# Walking an Interface: A Nanobody against Pyrroline-5-Carboxylate Reductase

The target is pyrroline-5-carboxylate reductase from Flavobacteriaceae; the sequence shown may be one domain of it.

Target sequence: MKVLVIGAGNMGLTYAEGMSKSKLLKKKNIMVLDKSEEKLQALHKIAHFDAFDALEDCVPKADIIFVAVKPYHAEDVFKSIQALVKPQQIIISIMQV

Starting nanobody, the first parent: QVQLQESGGGLVQAGGSLRLSCAASGTVSSIIIMGWYRQAPGKERELVAGIWIPGIPNYADSVKSRFTISRDNAKNTVYLQMNSLKPEDTAVYYCAALVVGPTVSEYWGQGTQVTVSS

Backbone model:
């Protein structure tokens, strides 16, 4: 059972870190995606998540997908993953005002 | 805050069946996963079955085809139907829930004993 968090901002990292401490999930099953090189480097330094910079490398592998981007990016993310997602995958949008 | 109450454990002969129930109460609207773990004496706790919202099940290989997890959303209750029970299924069975909010939180029940005699 694999989880993908799209977006490694404050909200995305908070969720990924919380999930990594859960006994219901294993750290190896938590994937995080961000296209920012700065955030990818921070992921390698802060936590040993399975980090990705390309949607096609992680979206098909996930069972549940958290979209943890700012609201003005969410539509672009949904459009970008539309061709990659499968009918059984669950997508959850995490929005913060 | 979420509270979990297990029920349905007991003593059963090998080849028999039991149905476990886990009722969730409190702030249940933010639960994203409910599931069952078990711990046999002297062993580490292991995942048995989990269920994601809106109801996608996941099973450990050792219980596939024998166990079925289901959820009654109206009652915030998860069931574990255990068929073709074996002595190696003997353990304390724990219900757990993963809850999303400002952070991610995990809640556990007190456990229910399942004993399978040969």
């Amino acid at each position: 059972m694999k989880v993908l968090v799209i977006g490694a901002g404050n909200m995305g990292l908070t969720y990924a870190e919380g999930m990594s401490k859960s006994k219901l999930l294993k750290k190896k099953n938590i994937m995080v995606l961000d296209k920012s090189e700065e955030k990818l480097q921070a992921l390698h330094k802060i936590a040993h998540f399975d980090a990705f910079d390309a949607l096609e490398d992680c979206v098909p592998k996930a069972d549940i997908i958290f979209v943890a981007v700012k609201p003005y990016h969410a539509e672009d993310v949904f459009k970008s993953i539309q061709a990659l997602v499968k009918p059984q995958q669950i997508i959850i949008s995490i929005m913060q005002v | 805050q979420v509270q979990l109450q297990e029920s349905g454990g007991g003593l059963v002969q090998a080849g028999g069946s039991l149905r476990l129930s886990c009722a969730a109460s409190g702030t249940v609207s933010s639960i994203i996963i409910m599931g069952w773990y078990r711990q046999a004496p002297g062993k580490e706790r292991e995942l048995v079955a989990g269920i994601w919202i809106p109801g996608i099940p996941n099973y450990a290989d050792s219980v596939k085809s024998r166990f079925t997890i289901s959820r009654d959303n109206a009652k915030n209750t998860v069931y574990l139907q255990m068929n073709s029970l074996k002595p190696e299924d003997t353990a304390v069975y724990y219900c757990a829930a993963l809850v999303v909010g400002p952070t991610v939180s995990e809640y556990w029940g007190q456990g229910t004993q399942v004993t399978v005699s040969s």

Every structure and every binding outcome described here is computed, not measured at the bench. Residues are numbered sequentially along each chain, not by an antibody scheme.

## The Met1 edge and the Leu24 loop

Trial 1 makes two substitutions in the binder, N58S + A97V. Predicted affinity stays about level, so the parent is kept. Asn58 sits in CDR2, one of the nanobody's three variable loops, and packs against the target's Met1; Ser58 does the same. In CDR3, residue 97 only grazes the target's Leu24, as Ala or as Val. Both changes are modest in size and leave these contacts in place, which probably explains the small effect.

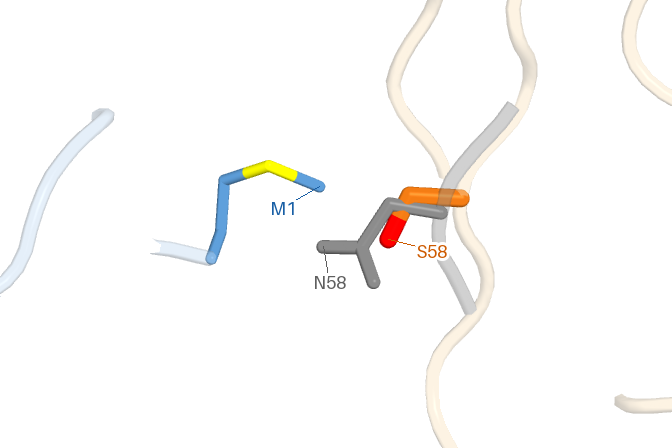
Close-up of N58S, with the old side chain in gray, the new one in orange and the target's Met1 in blue. Here and below, any dashes link polar atoms that lie close in one sampled model; the text follows the consensus of the predictions, so the two can differ.

Trial 2 combines I53P in CDR2 with E106Y in CDR3. Predicted affinity decreases, and the parent stays. In the parent, Ile53 brushes the target's Ile90, while Glu106 does much more: it hydrogen-bonds to Ser22 and to the backbone of Lys23 and Leu24, and packs against all three target residues. Neither new side chain settles into a reliable modelled position. Tyr106 lacks Glu's negative charge, which may suit the neighborhood of the target's Lys23, but the pair of edits cannot be separated.

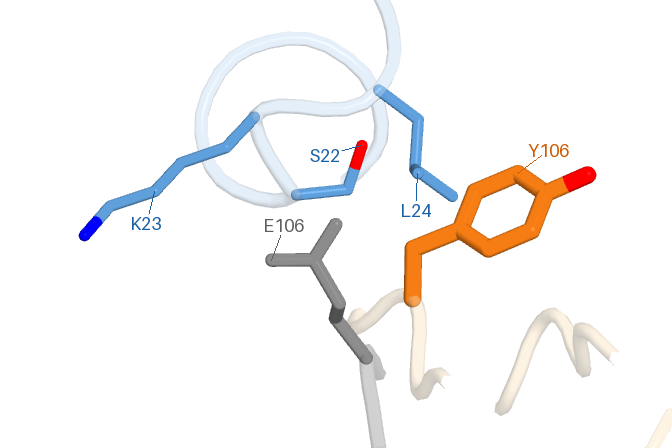
Close-up of E106Y, with target residues Ser22, Lys23 and Leu24.

Trial 3 is a single substitution, P102M, in CDR3. It leaves predicted affinity nearly unchanged and is not carried forward. Pro102 lightly touches the target's Thr14 and Tyr15; Met102 lightly touches Tyr15 alone. The side chain has so little contact either way that its identity probably matters little here.

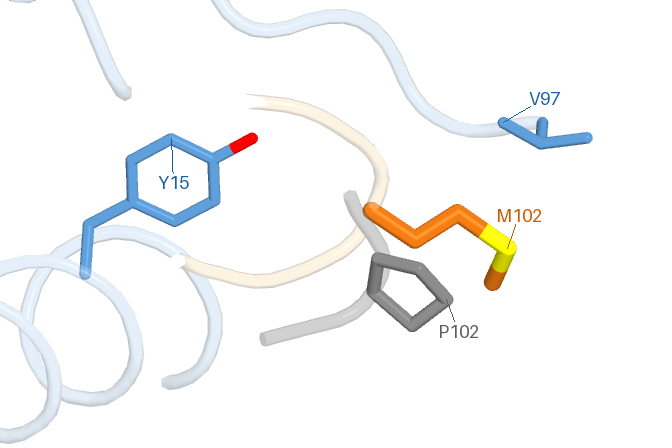
Close-up of P102M, with target residues Tyr15 and Val97.

## The CDR2 patch over Met1 and Ile64

Trial 4 pairs two CDR2 substitutions, W52M + P54T. Predicted affinity increases greatly, and both edits enter the new parent. Trp52 packs against the target's Met1, Val3, Leu25 and Ile64; Met52 keeps Met1 and Ile64, gives up Val3 and Leu25, and picks up Asp63. Thr54 still packs against the target's Ile90, as Pro54 does. Nearby, binder residues Leu47, Ile53 and Ile56 gain packing on the target's Leu24, Ile64 and Asp63 respectively, although Glu106 loses its hydrogen bond to the backbone of Lys23. A plausible reading is that slim, flexible Met lies more easily on this patch than bulky Trp, but the share owed to Thr54 is unknown.

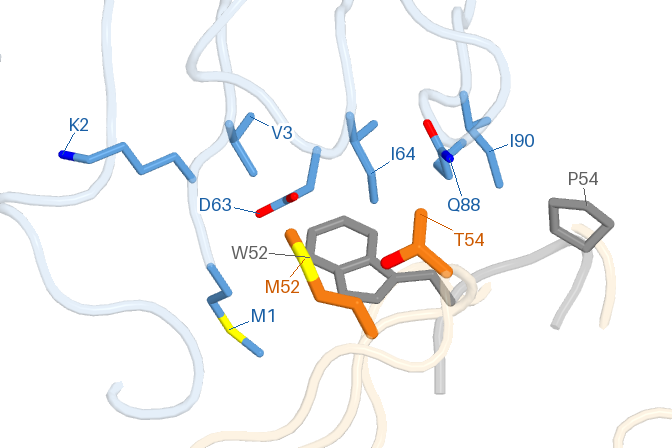
Close-up of W52M and P54T, with target residues Met1, Lys2, Val3, Asp63, Ile64, Gln88 and Ile90.

Trial 5 joins N58W in CDR2 to L98S in CDR3. Predicted affinity decreases, and neither edit is kept. Trp58 looks productive by itself: it retains the target's Met1 and adds a hydrogen bond to the backbone of Leu24. Ser98, however, merely grazes Ser22 and Leu24, where Leu98 packs against Ser22. Elsewhere the binder's Tyr37 loses its hydrogen bond to the backbone of Leu24, and Ile32 trades the target's Phe66 for Met19. Replacing oily Leu98 with small, polar Ser may be part of the cost, though the trial does not isolate it.

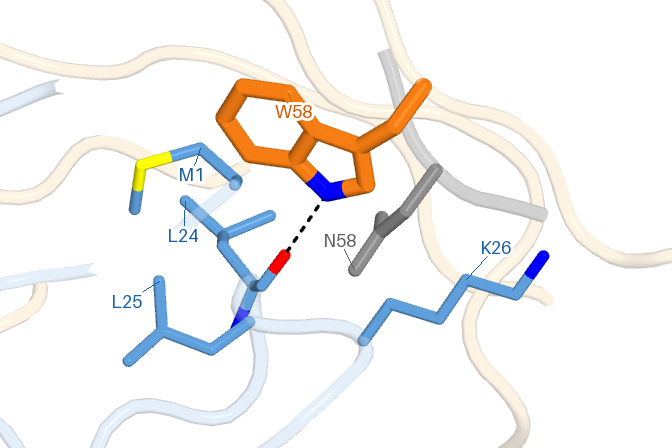
Close-up of N58W, with target residues Met1, Leu24, Leu25 and Lys26.

## CDR1 between Leu24 and Phe66

Trial 6 changes two neighbors in CDR1, I32A + I33F. The result is a decrease in predicted affinity, and the parent stands. Ile32 packs against the target's Phe66, whereas Ala32 only skims Ile64 and Ile90. Phe33 keeps the target's Leu24 but exchanges Leu25 for Met1. The whole binder shifts, and Tyr37 loses both its hydrogen bond to the backbone of Lys23 and its packing on that residue. Ala is probably too small to fill the space Ile32 occupies; what Phe33 contributes cannot be told apart.

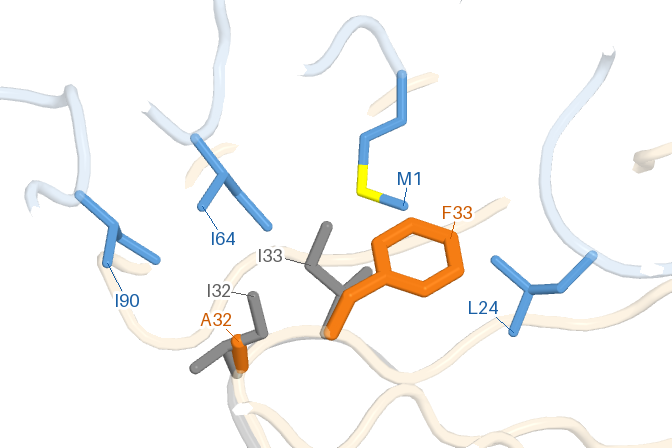
Close-up of I32A and I33F, the old binder laid onto the new pose, with target residues Met1, Leu24, Ile64 and Ile90.

## Asp63 and its CDR2 neighbors

Trial 7 brings three substitutions together: I56T in CDR2, with V99S and P102T in CDR3. Predicted affinity increases, and all three are carried forward. Thr56 packs on the target's Met1 and Asp63, as Ile56 does, and adds a hydrogen bond to Asp63. Thr54, already in the parent, now hydrogen-bonds to Asp63 too. Residue 99 has no steady target contact before or after, and residue 102 still only skims Tyr15. In exchange, Tyr37 and Leu47 lose their contacts with the target's Leu24. A polar hydroxyl beside a charged Asp is a reasonable explanation for the gain, though the three edits arrive together.

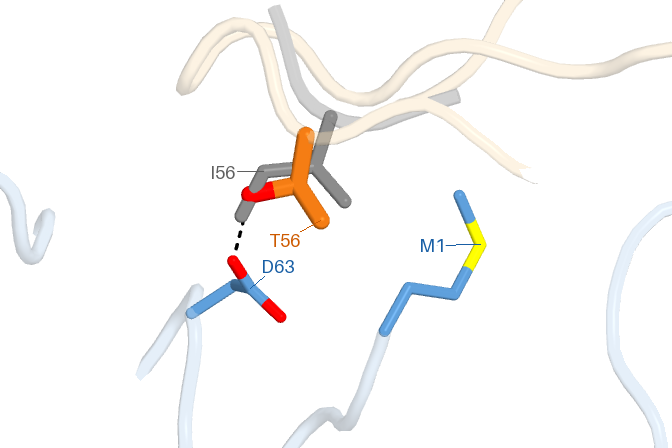
Close-up of I56T, with target residues Met1 and Asp63.

Trial 8 tests I33V in CDR1 with M52F in CDR2. Here predicted affinity decreases, and the parent is retained. Phe52 actually touches more of the target than Met52: to Met1, Asp63 and Ile64 it adds Lys2, Val3 and Leu25. Val33 keeps Leu24 but swaps Leu25 for Met1. Meanwhile Ile53 loses its packing on Ile64, and Thr54 its hydrogen bond to Asp63. Perhaps the bulky, rigid ring of Phe52 disturbs its neighbors, but Val33 could also contribute. More contacts do not guarantee a better prediction.

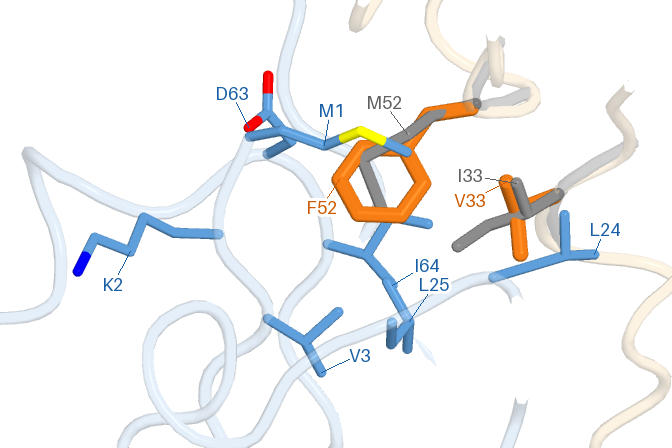
Close-up of I33V and M52F, with target residues Met1, Lys2, Val3, Leu24, Leu25, Asp63 and Ile64.

## CDR3 from Leu24 to Tyr15

Trial 9 is S105T alone, in CDR3. Predicted affinity holds steady, and Ser105 remains in the parent. Neither side chain makes steady contact with the target, and Thr is just slightly larger than Ser, so a muted response is unsurprising.

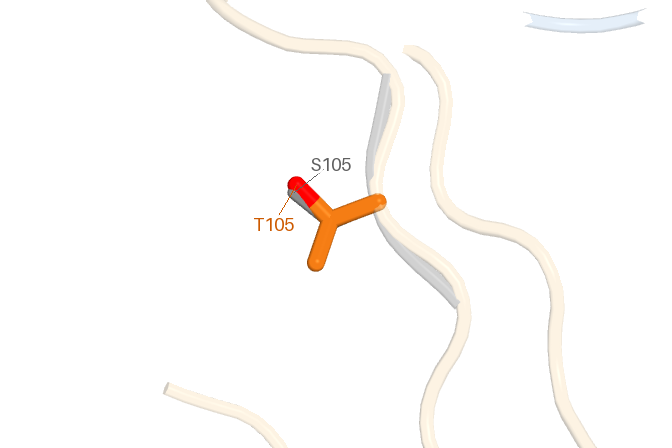
Close-up of S105T; no target residue is close enough to be drawn.

Trial 10 is also a single substitution, A96Y, at the start of CDR3. Predicted affinity decreases sharply, and the edit is dropped. Ala96 packs snugly on the target's Leu24. Tyr96 has no dependable modelled placement, so its contacts cannot be read. The likeliest problem is size: a large ring replaces a single methyl group at a close contact.

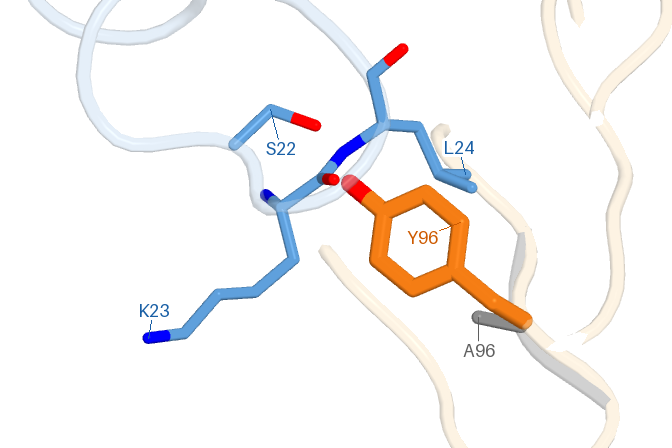
Close-up of A96Y, the variant laid onto the earlier design's pose, with target residues Ser22, Lys23 and Leu24.

Trial 11 substitutes V100Y, further along CDR3. Predicted affinity increases, and Tyr100 joins the parent. Val100 packs against the target's Tyr15, Met19 and Phe66; Tyr100 keeps Tyr15 and Phe66 and trades Met19 for Ile92. Tyr37 also recovers its packing on Leu24 and its hydrogen bond to that residue's backbone. There are losses: Ala96 leaves Leu24, and Glu106 gives up its contacts with Lys23. A broad aromatic side chain probably suits a surface lined by Tyr15, Phe66 and Ile92.

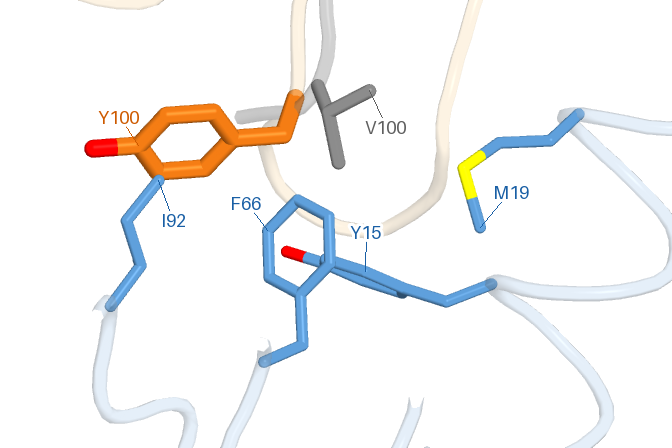
Close-up of V100Y, with target residues Tyr15, Met19, Phe66 and Ile92.

## Gly35, Ile32 and the Phe66 surface

Trial 12 combines G35L, in CDR1, with Y100F. Predicted affinity falls a long way, and the parent is unchanged. Gly35 only grazes the target's Leu24, while Tyr100 packs on Tyr15, Phe66 and Ile92. Neither replacement takes up a trustworthy modelled position. Leu puts a bulky side chain where Gly has none, which may be the larger disturbance, since Phe100 remains aromatic; the trial cannot confirm that.

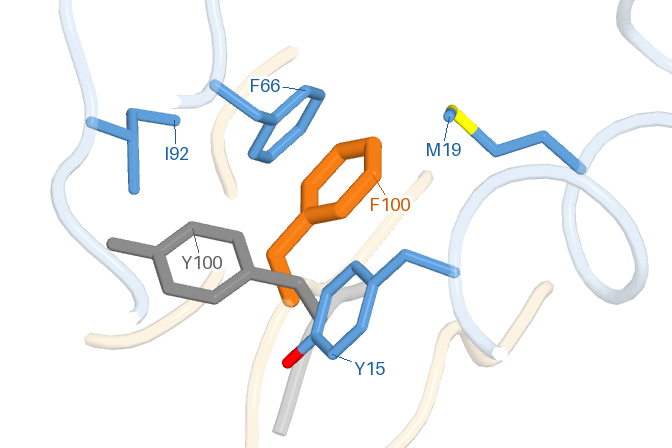
Close-up of Y100F, with target residues Tyr15, Met19, Phe66 and Ile92.

Trial 13 makes two CDR1 substitutions, I32V + G35S. Once more there is a large decrease in predicted affinity, and neither is adopted. Ile32 packs against the target's Ile64 and Phe66; Val32 only brushes Ile64, Ile90 and Ile92. Ser35 makes no steady contact. Next door, Ile33 moves from Leu24 and Leu25 to Met1 and Ile64, and Tyr37 loses its hydrogen bond to the backbone of Lys23. Val is shorter than Ile and may fill the site less well, but Ser35 shares the blame to an unknown degree.

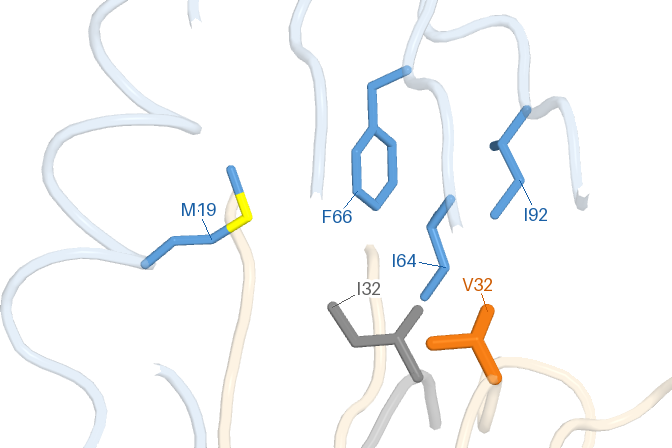
Close-up of I32V, with target residues Met19, Ile64, Phe66 and Ile92.

## The middle and end of CDR2

Trial 14 isolates position 52 with M52L. Predicted affinity decreases sharply, so Met52 stays. Leu52 packs on the same three target residues, Met1, Asp63 and Ile64, so its own contacts do not explain the result. The surroundings do change: Ile53 leaves Ile64, Ile33 exchanges Leu24 for Ile64, and Thr54 loses its hydrogen bond to Asp63. Leu is branched and less flexible than Met, which may be why its neighbors settle differently.

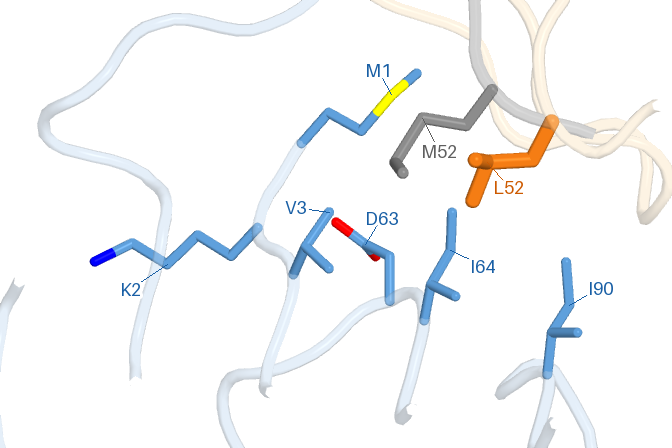
Close-up of M52L, with target residues Met1, Lys2, Val3, Asp63, Ile64 and Ile90.

Trial 15 is P57T. Predicted affinity is essentially unmoved, and the parent keeps Pro57. Both side chains lightly touch the target's Met1. Thr54 again loses its hydrogen bond to Asp63, this time with little consequence, which suggests that this bond alone does not account for the drop in trial 14.

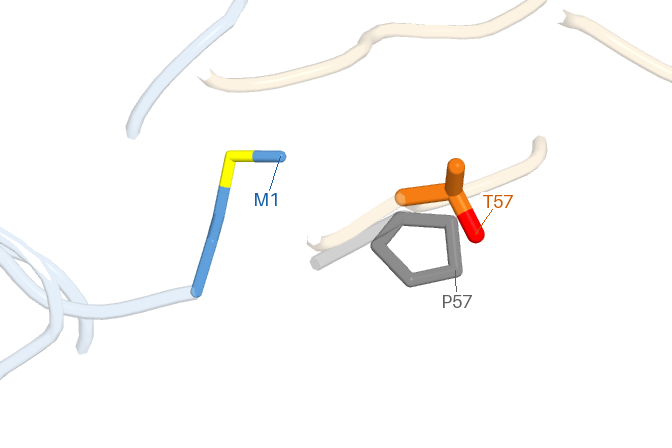
Close-up of P57T, with the target's Met1.

## Tyr100 and its surroundings

Trial 16 changes three contact residues, one in each CDR: I32T + T56Y + Y100A. Predicted affinity drops steeply, and none is kept. The parent's Ile32 packs on the target's Ile64 and Phe66, Thr56 packs on Met1 and Asp63 and hydrogen-bonds to Asp63, and Tyr100 covers Tyr15, Phe66 and Ile92. None of the replacements has a dependable modelled position. Thr32 and Ala100 offer less oily surface, a likely handicap, but the trial cannot divide the loss among the three.

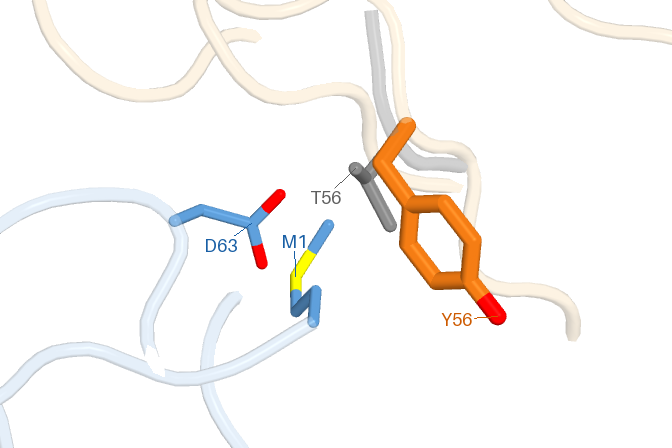
Close-up of T56Y, the variant laid onto the earlier design's pose, with target residues Met1 and Asp63.

Trial 17 alters three CDR3 residues, Y100V + G101L + T103G. Predicted affinity decreases, and the parent is kept. Val100 holds the target's Tyr15 and Phe66 but loses Ile92. The backbone of Gly101 hydrogen-bonds to Tyr15; Leu101 only grazes that residue, while the backbone of Gly103 forms a hydrogen bond to it instead. Glu106 regains Lys23, but Tyr37 loses Leu24. Val's smaller surface probably contributes, in line with trial 11, though the other two edits blur the picture.

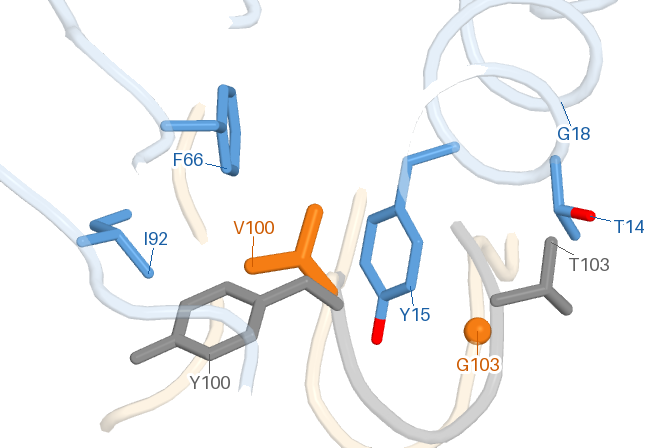
Close-up of Y100V and T103G, with target residues Thr14, Tyr15, Gly18, Phe66 and Ile92.

Trial 18 is Y100R alone. Predicted affinity decreases sharply, and Tyr100 remains. Arg100 finds no reliable modelled position against the target's Tyr15, Phe66 and Ile92. A positive charge is probably a poor match for this largely oily, aromatic surface.

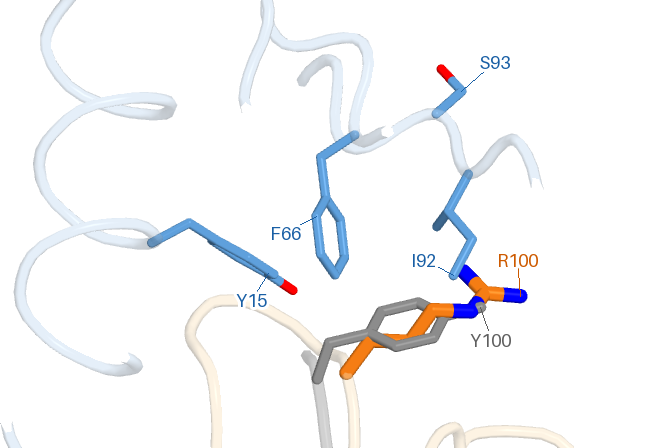
Close-up of Y100R, with target residues Tyr15, Phe66, Ile92 and Ser93.

The best design overall is therefore the parent set in trial 11, which carries W52M, P54T, I56T, V99S, V100Y and P102T. Its predicted affinity is far above that of the starting nanobody.

Best design: QVQLQESGGGLVQAGGSLRLSCAASGTVSSIIIMGWYRQAPGKERELVAGIMITGTPNYADSVKSRFTISRDNAKNTVYLQMNSLKPEDTAVYYCAALSYGTTVSEYWGQGTQVTVSS

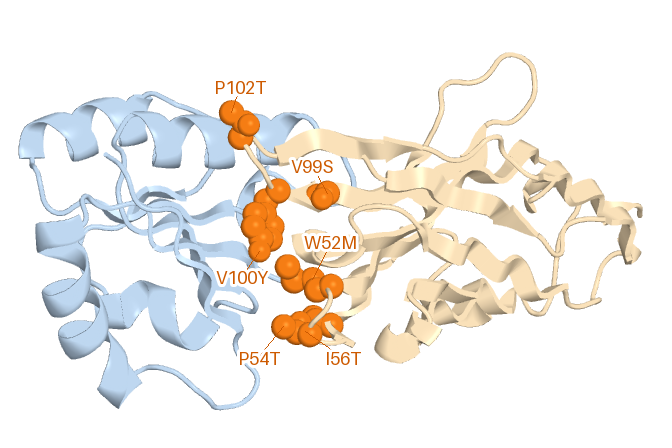
The whole final complex, with the target in pale blue, the binder in pale orange and the side chains that differ from the start as orange spheres.

## What this target wants from a binder

The predictions favor an oily core edged with a few polar contacts. At binder position 52, over the target's Met1, Asp63 and Ile64, they favor Met. Leu alone is much worse there, and Trp and Phe also fare worse, though each of those comparisons includes a second edit. At position 100, facing Tyr15, Phe66 and Ile92, they favor Tyr over Val and strongly over Arg; Phe and Ala were tried only in combinations.

Beside Asp63, Thr at positions 54 and 56 is a sensible choice, with its separate contribution unproven. Ile32 appears to serve well against Ile64 and Phe66, and Leu98 near Ser22, Leu24 and Leu25, but their replacements always came with other edits. The same doubt applies to Glu106, which bonds to Ser22, and to Gly35, where both larger residues coincided with large losses.

Avoid a large ring at position 96, close to Leu24, and a positive charge at position 100. Positions 57, 102 and 105 tolerate the single changes tried, so they offer little leverage. Above all, judge a substitution by how its neighbors respond as well as by its own contacts: Phe52 gains contacts and Leu52 keeps them, yet neither trial improves the prediction.